# A minibinder for bacterial acyl carrier protein

The starting design is a 70-residue minibinder that lays two helices against bacterial acyl carrier protein, the small acidic protein that carries growing fatty acid chains.

Target: MSDVAERVKKIVHDHLGVDEAKVVENASFIDDLGADSLDTVELVMAFEEEFGIEIPDDAAEKILTIKDAVTFIESQQ

Starting design: SVREAVRFAVRAFQLARRLFGGLASDDEIEDAVLEFVKRKLRQALGPAAAEMIREVERLFREAAAEIKAQ

Predicted structure:
């Protein structure tokens, strides 16, 4: 498991308060992890701060699962 | 701090407008963002958050009005 994936999962666990067993790569933030629309906005902003990147709004629209976030962030490293 | 919470709320408002603008009006999004931020502040600070919430609400509404005017 990559360093990016570990850090993304920690952020999701910390911000959504979900069981770590549910924080798997294919989990949908909204459908599987119970995030509402503003929780997903908060997650995007937390990812920007953690990884020192900017996530354009059109990219943010496509970040629906943990895997989506990891893939995008890795593309920026 | 009040400044950090307002910055968060403004960024959240702008991103939510782009993601959900077809589903909700700017006014509905503004209200939802503010209620979300108030909930987070109450969770973090409990009853002590009341004065901070009033400051954040005032400043955020002013910033949101400027953004909507553009």

On binder helix 1, Phe8, Leu15, Leu19 and Phe20 line up along a target surface that includes Ser37, Val41, Val44, Met45 and Glu61. Binder Arg11 forms salt bridges with target Glu48 and Asp57, and binder Arg18 also pairs with Asp57. On helix 2, Phe36 rests against target Leu38, Asp39 and Glu42, while binder Arg39 and Lys40 pair with target Asp36 and Glu42, respectively.

All structures here are models, and every effect on binding is predicted by scoring them rather than measured. Each mutant is compared with the working design, the best so far, and all substitutions are in the binder.

## Helix 1 and the target's Asp57

R18K is predicted to be harmless. Arginine pairs with target Asp57, whereas lysine lies against Asp57 and Glu61 and moves its salt bridge to Asp58. This acidic stretch seems to offer a flexible cation a choice of partners. With no gain, Arg18 stays.

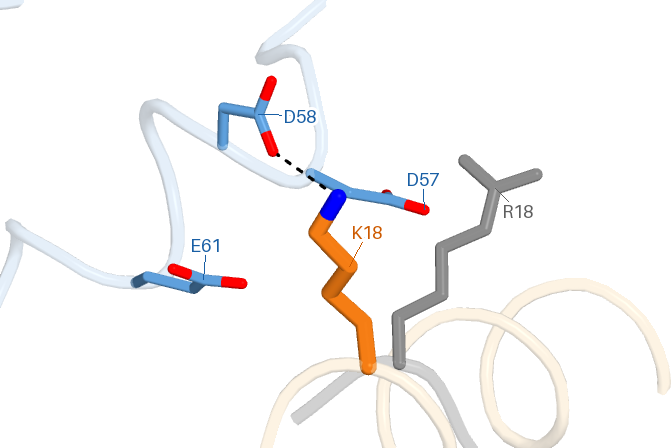
R18K beside target Asp57, Asp58 and Glu61, with the old side chain in gray, the new one in orange and the target's residues in blue. Dashes in these pictures mark polar contacts in a single prediction; the text goes by what most predictions agree on, which may be fewer bonds.

L15V, also on helix 1, ranks about level with the working design. Leucine touches target Val41, Val44 and Asp57, and the shorter valine reaches only Val41. The lost contacts appear to matter little in this setting, but the substitution is not kept.

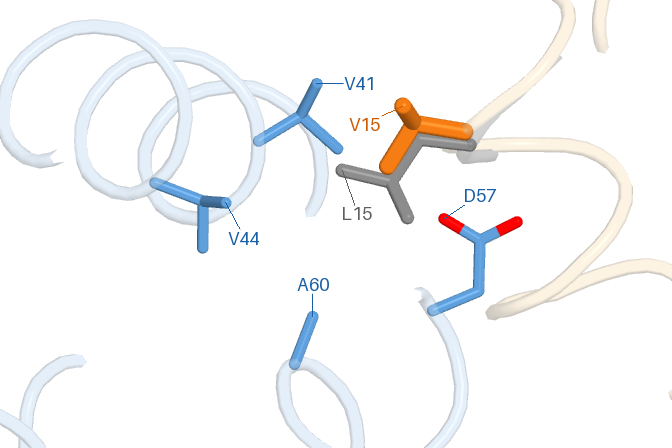
L15V with target Val41, Val44, Asp57 and Ala60.

R11V is inferior by the score. Arginine runs along target Met45 and ends in salt bridges to Glu48 and Asp57. With valine, the complex cannot be modelled with confidence, so no new contacts can be described. A short, branched side chain may lack the necessary reach.

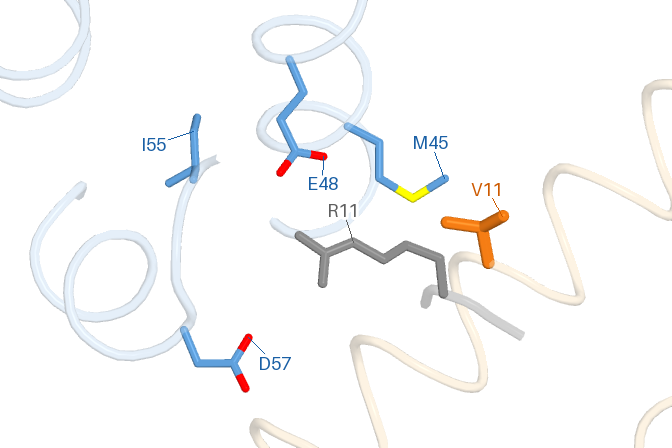
R11V with target Met45, Glu48, Ile55 and Asp57.

## Around the target's Leu38 and Met45

On helix 2, V33F is predicted to be harmful. Valine only grazes target Leu38, and the phenylalanine mutant has no reliable modelled placement. The ring may be too bulky for the space, though there are no contacts to confirm this.

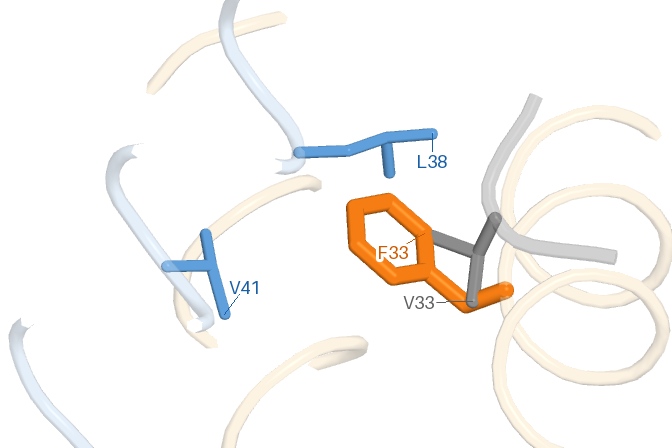
V33F with target Leu38 and Val41.

R11K leaves the ranking essentially unchanged. Lysine preserves arginine's contact with target Met45 and its salt bridge to Glu48, but gives up the bridge to Asp57, which therefore looks dispensable. The working design retains arginine.

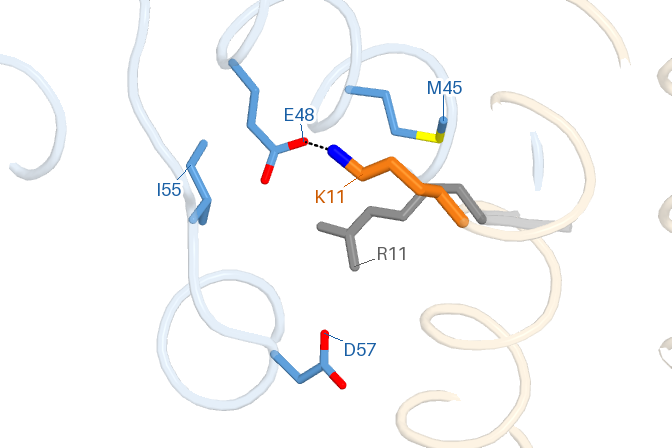
R11K with target Met45, Glu48, Ile55 and Asp57.

A12M, on helix 1, ranks far higher. Alanine scarcely reaches target Val41 and Met45, while methionine settles against both and extends to Leu38 and Glu42. Binder Val33 also comes into firmer contact with Leu38. The flexible, nonpolar side chain probably fills a gap over this largely hydrophobic patch. This mutant becomes the working design.

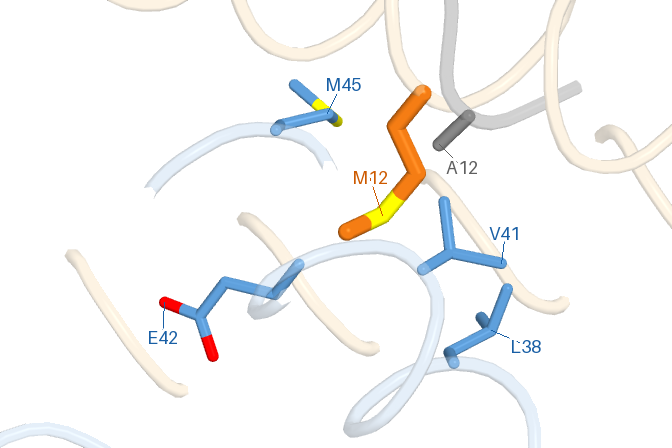
A12M with target Leu38, Val41, Glu42 and Met45.

One helical turn away, F8Q ranks lower. Phenylalanine lies across target Glu42 and Met45, but glutamine holds only Met45. A narrow amide presumably covers this surface less well than a flat ring.

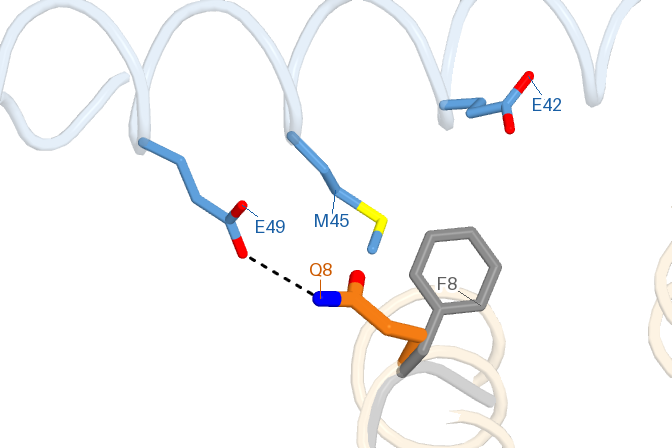
F8Q with target Glu42, Met45 and Glu49.

F8H is predicted to be harmless. Histidine keeps the contact with target Met45 and replaces phenylalanine's packing against Glu42 with a hydrogen bond, although binder Leu19 loses touch with target Ala60. Either ring apparently serves, perhaps because both engage Glu42 as well as Met45. Phe8 remains.

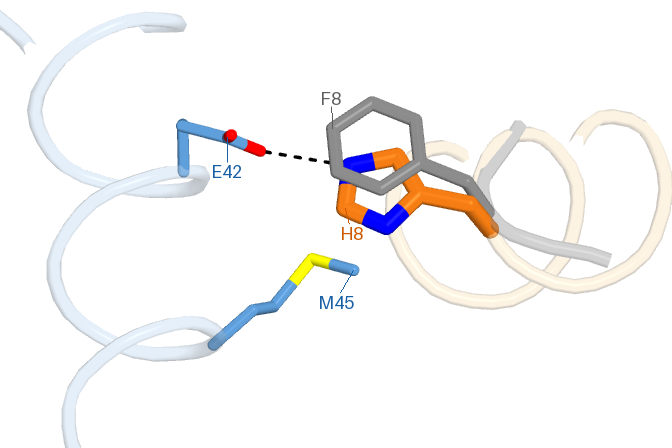
F8H with target Glu42 and Met45.

Further along helix 1, R18Q scores about the same as the working design. Glutamine still leans on target Asp57 but cannot form arginine's salt bridge, suggesting that charge is optional here. The substitution is not adopted.

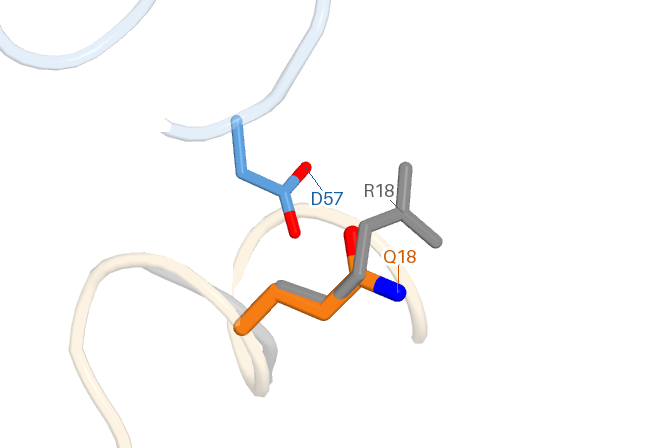
R18Q with target Asp57.

F8T is markedly inferior by the score. Threonine touches target Met45 but loses phenylalanine's contact with Glu42, and binder Leu19 parts from target Ala60. That second loss also occurs with the tolerated histidine, so the likelier causes are threonine's small size and its branching near the backbone, which suits helices poorly.

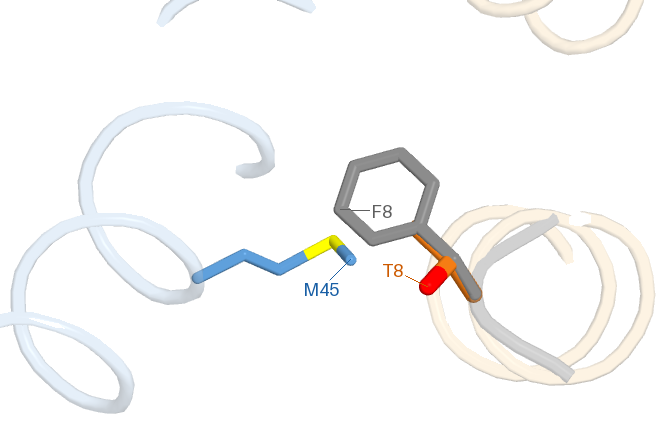
F8T with target Met45, the old binder laid onto the new pose.

## Helix 2 and the target's Asp39 and Glu42

F36H is predicted to be very helpful. Like phenylalanine, histidine sits against target Leu38 and Asp39, but it hydrogen-bonds to Glu42 where phenylalanine simply presses against it. The gain comes even though binder Leu15 loses target Val44. A polar ring plausibly suits these carboxylates better while still covering the leucine. His36 joins Met12 in the working design.

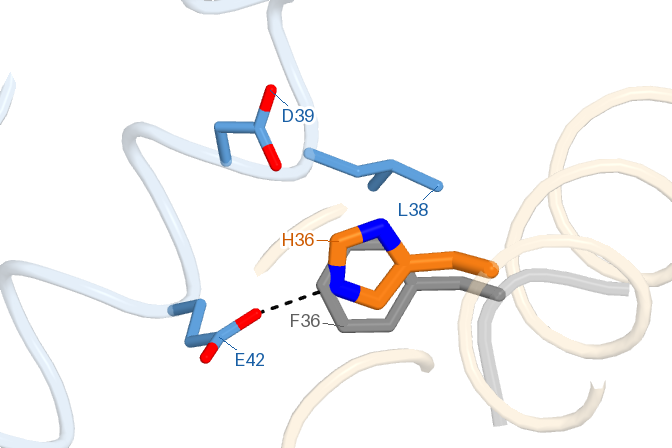
F36H with target Leu38, Asp39 and Glu42.

H36A ranks far lower. Alanine merely brushes target Leu38 and Glu42, losing histidine's hydrogen bond and its contact with Asp39. Elsewhere, binder Phe8, Met12 and Leu19 lose target Glu42, Val41 and Asp57, respectively, though binder Leu15 regains Val44. The histidine's advantage thus seems to come from what it supplies, beyond just being smaller than phenylalanine.

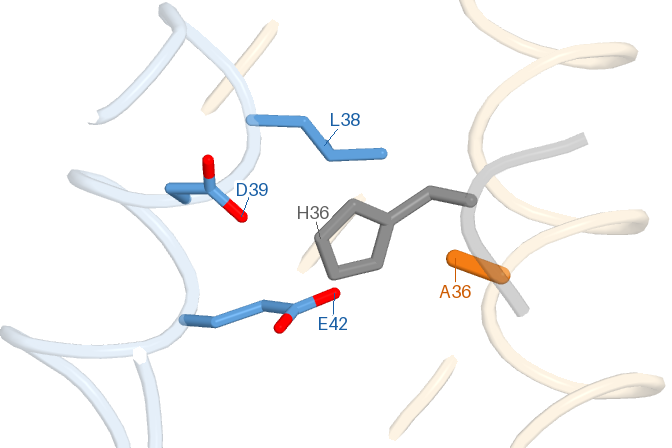
H36A with target Leu38, Asp39 and Glu42.

## Along the face of helix 1

R11M makes no appreciable difference to the score. In the current working design, arginine contacts target Met45 and pairs with Glu48; methionine keeps only the Met45 contact. Taken with lysine and valine, this suggests that a long side chain matters more than a charge. Arg11 is retained.

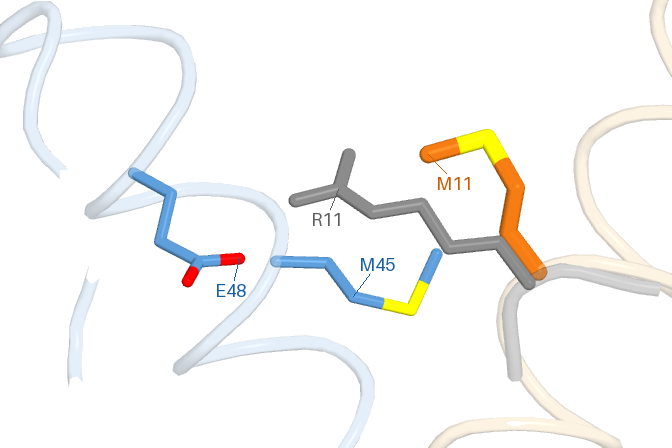
R11M with target Met45 and Glu48.

For F8L, the predicted effect is harmful. Leucine loses phenylalanine's contact with target Glu42 and only skims Met45. Hydrophobicity alone appears insufficient, since only the ring side chains tried here reach both residues and hold their rank.

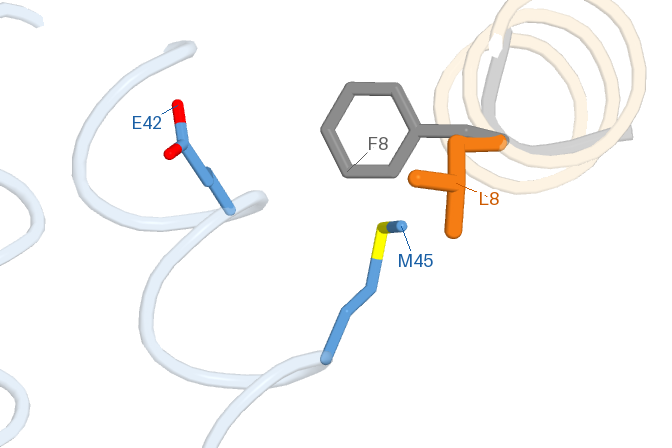
F8L with target Glu42 and Met45.

L19F is much inferior by the score. Leucine meets target Asp57 and Ala60, and phenylalanine keeps both while adding Val41 and Glu61. The added contacts do not explain the drop. The larger ring may crowd the site or shield acidic groups from water without offering them a polar partner.

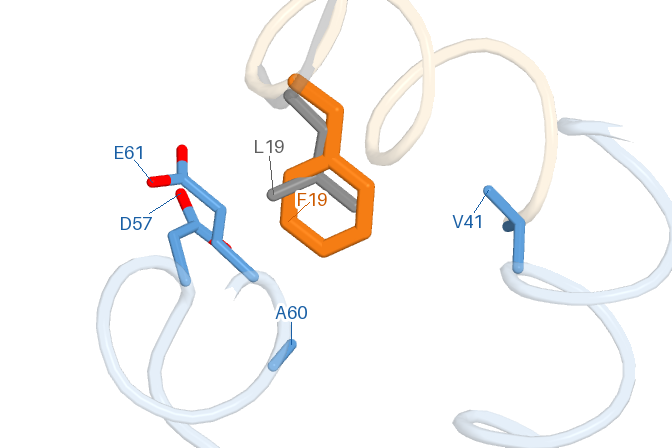
L19F with target Val41, Asp57, Ala60 and Glu61.

L15V, now made alongside Met12 and His36, ranks lower. Leucine and valine both contact target Val41, so the contacts leave the difference unexplained. The same substitution is neutral in the starting design, a reminder that tolerance can depend on the rest of the interface.

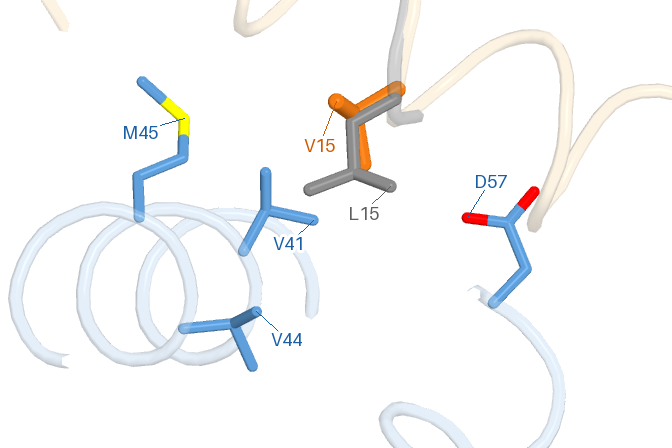
L15V with target Val41, Val44, Met45 and Asp57.

R18H is predicted to be very harmful. Histidine stays against target Asp57 and trades arginine's salt bridge for hydrogen bonds to Asp57 and Glu61. Binder Leu15 gains target Val44, but binder Leu19 loses Asp57, and binder Lys40 loses its hydrogen bond to the backbone of target His15. Since neutral glutamine is tolerated in an earlier working design, lost charge is an incomplete explanation. The stiffer ring may shift how the binder sits.

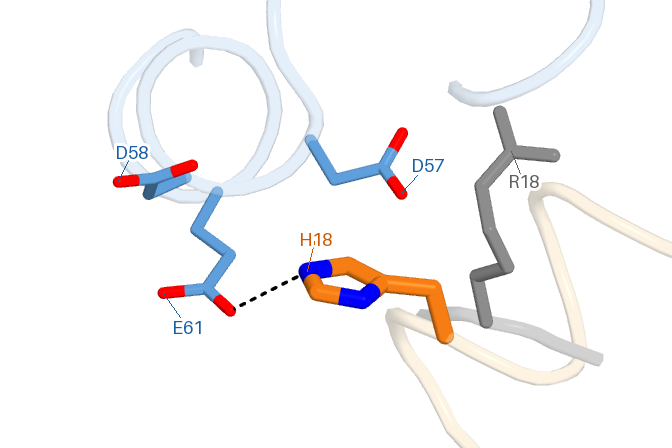
R18H with target Asp57, Asp58 and Glu61.

With F20D, the ranking falls sharply. Phenylalanine covers target Ser37 and Val41, whereas aspartate makes no lasting contact with the target. The cost probably combines lost nonpolar packing with a negative charge brought near an acidic protein.

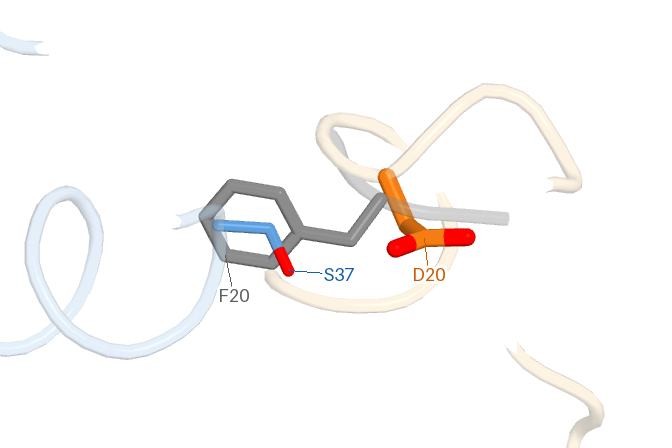
F20D with target Ser37, the old binder laid onto the new pose.

## Helix 2 and the target's His15

K40S ranks far below the working design. Lysine forms a salt bridge with target Glu42 and a hydrogen bond to the backbone of target His15. Serine holds no consistent target contact, and binder Met12 also loses target Val41. Both the length and the charge of lysine may contribute, and this mutant does not separate them.

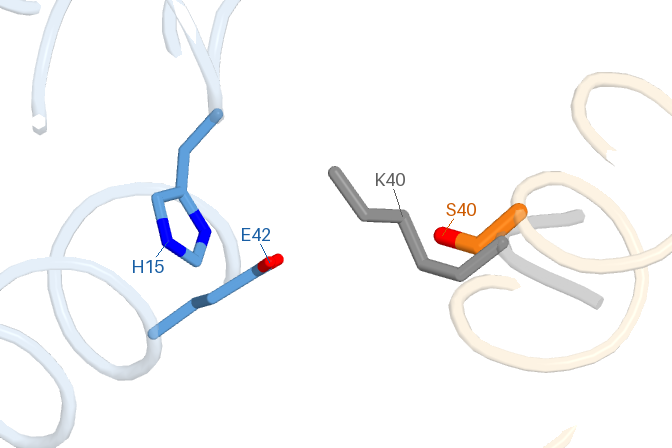
K40S with target His15 and Glu42.

## What the target wants from a binder

The best design is A12M/F36H, which ranks far higher than the start and has a confidently predicted interface.

Final design: SVREAVRFAVRMFQLARRLFGGLASDDEIEDAVLEHVKRKLRQALGPAAAEMIREVERLFREAAAEIKAQ

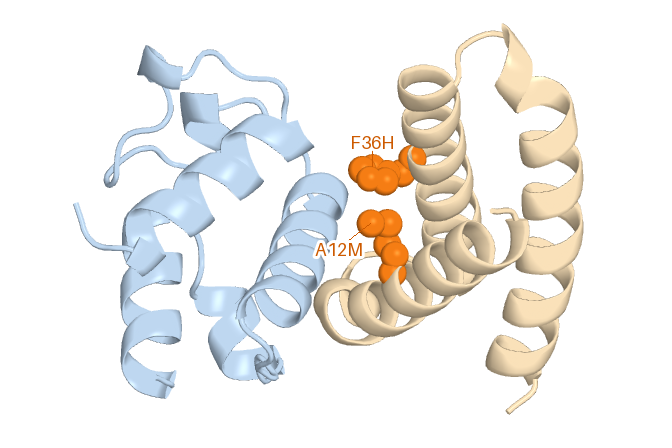
The whole final complex, with the target in pale blue, the binder in pale orange and the side chains that differ from the start as orange spheres.

The predictions favor nonpolar cover over the target's Leu38, Val41 and Met45. At binder position 12, long, flexible methionine provides it far better than alanine. Leu15 and Phe20 extend the cover over target Val41, and binder Leu19 sits against target Asp57 and Ala60.

Around target Glu42, the models favor rings and polar partners: phenylalanine or histidine at binder position 8, histidine at 36, and lysine at 40, which also reaches the target's His15 backbone. Positions 11 and 18 appear to need long, flexible side chains more than positive charge. Arginine, lysine or methionine serves at 11, and arginine, lysine or glutamine at 18.

The predictions argue against glutamine, leucine or threonine at binder position 8, and against short side chains at 11, 36 and 40, or at 15 once Met12 and His36 are present. They also disfavor phenylalanine at 19 or 33, histidine at 18 and aspartate at 20. Extra contacts alone do not ensure stronger predicted binding; the gains come where a side chain's shape and polarity appear to match the surface beneath it.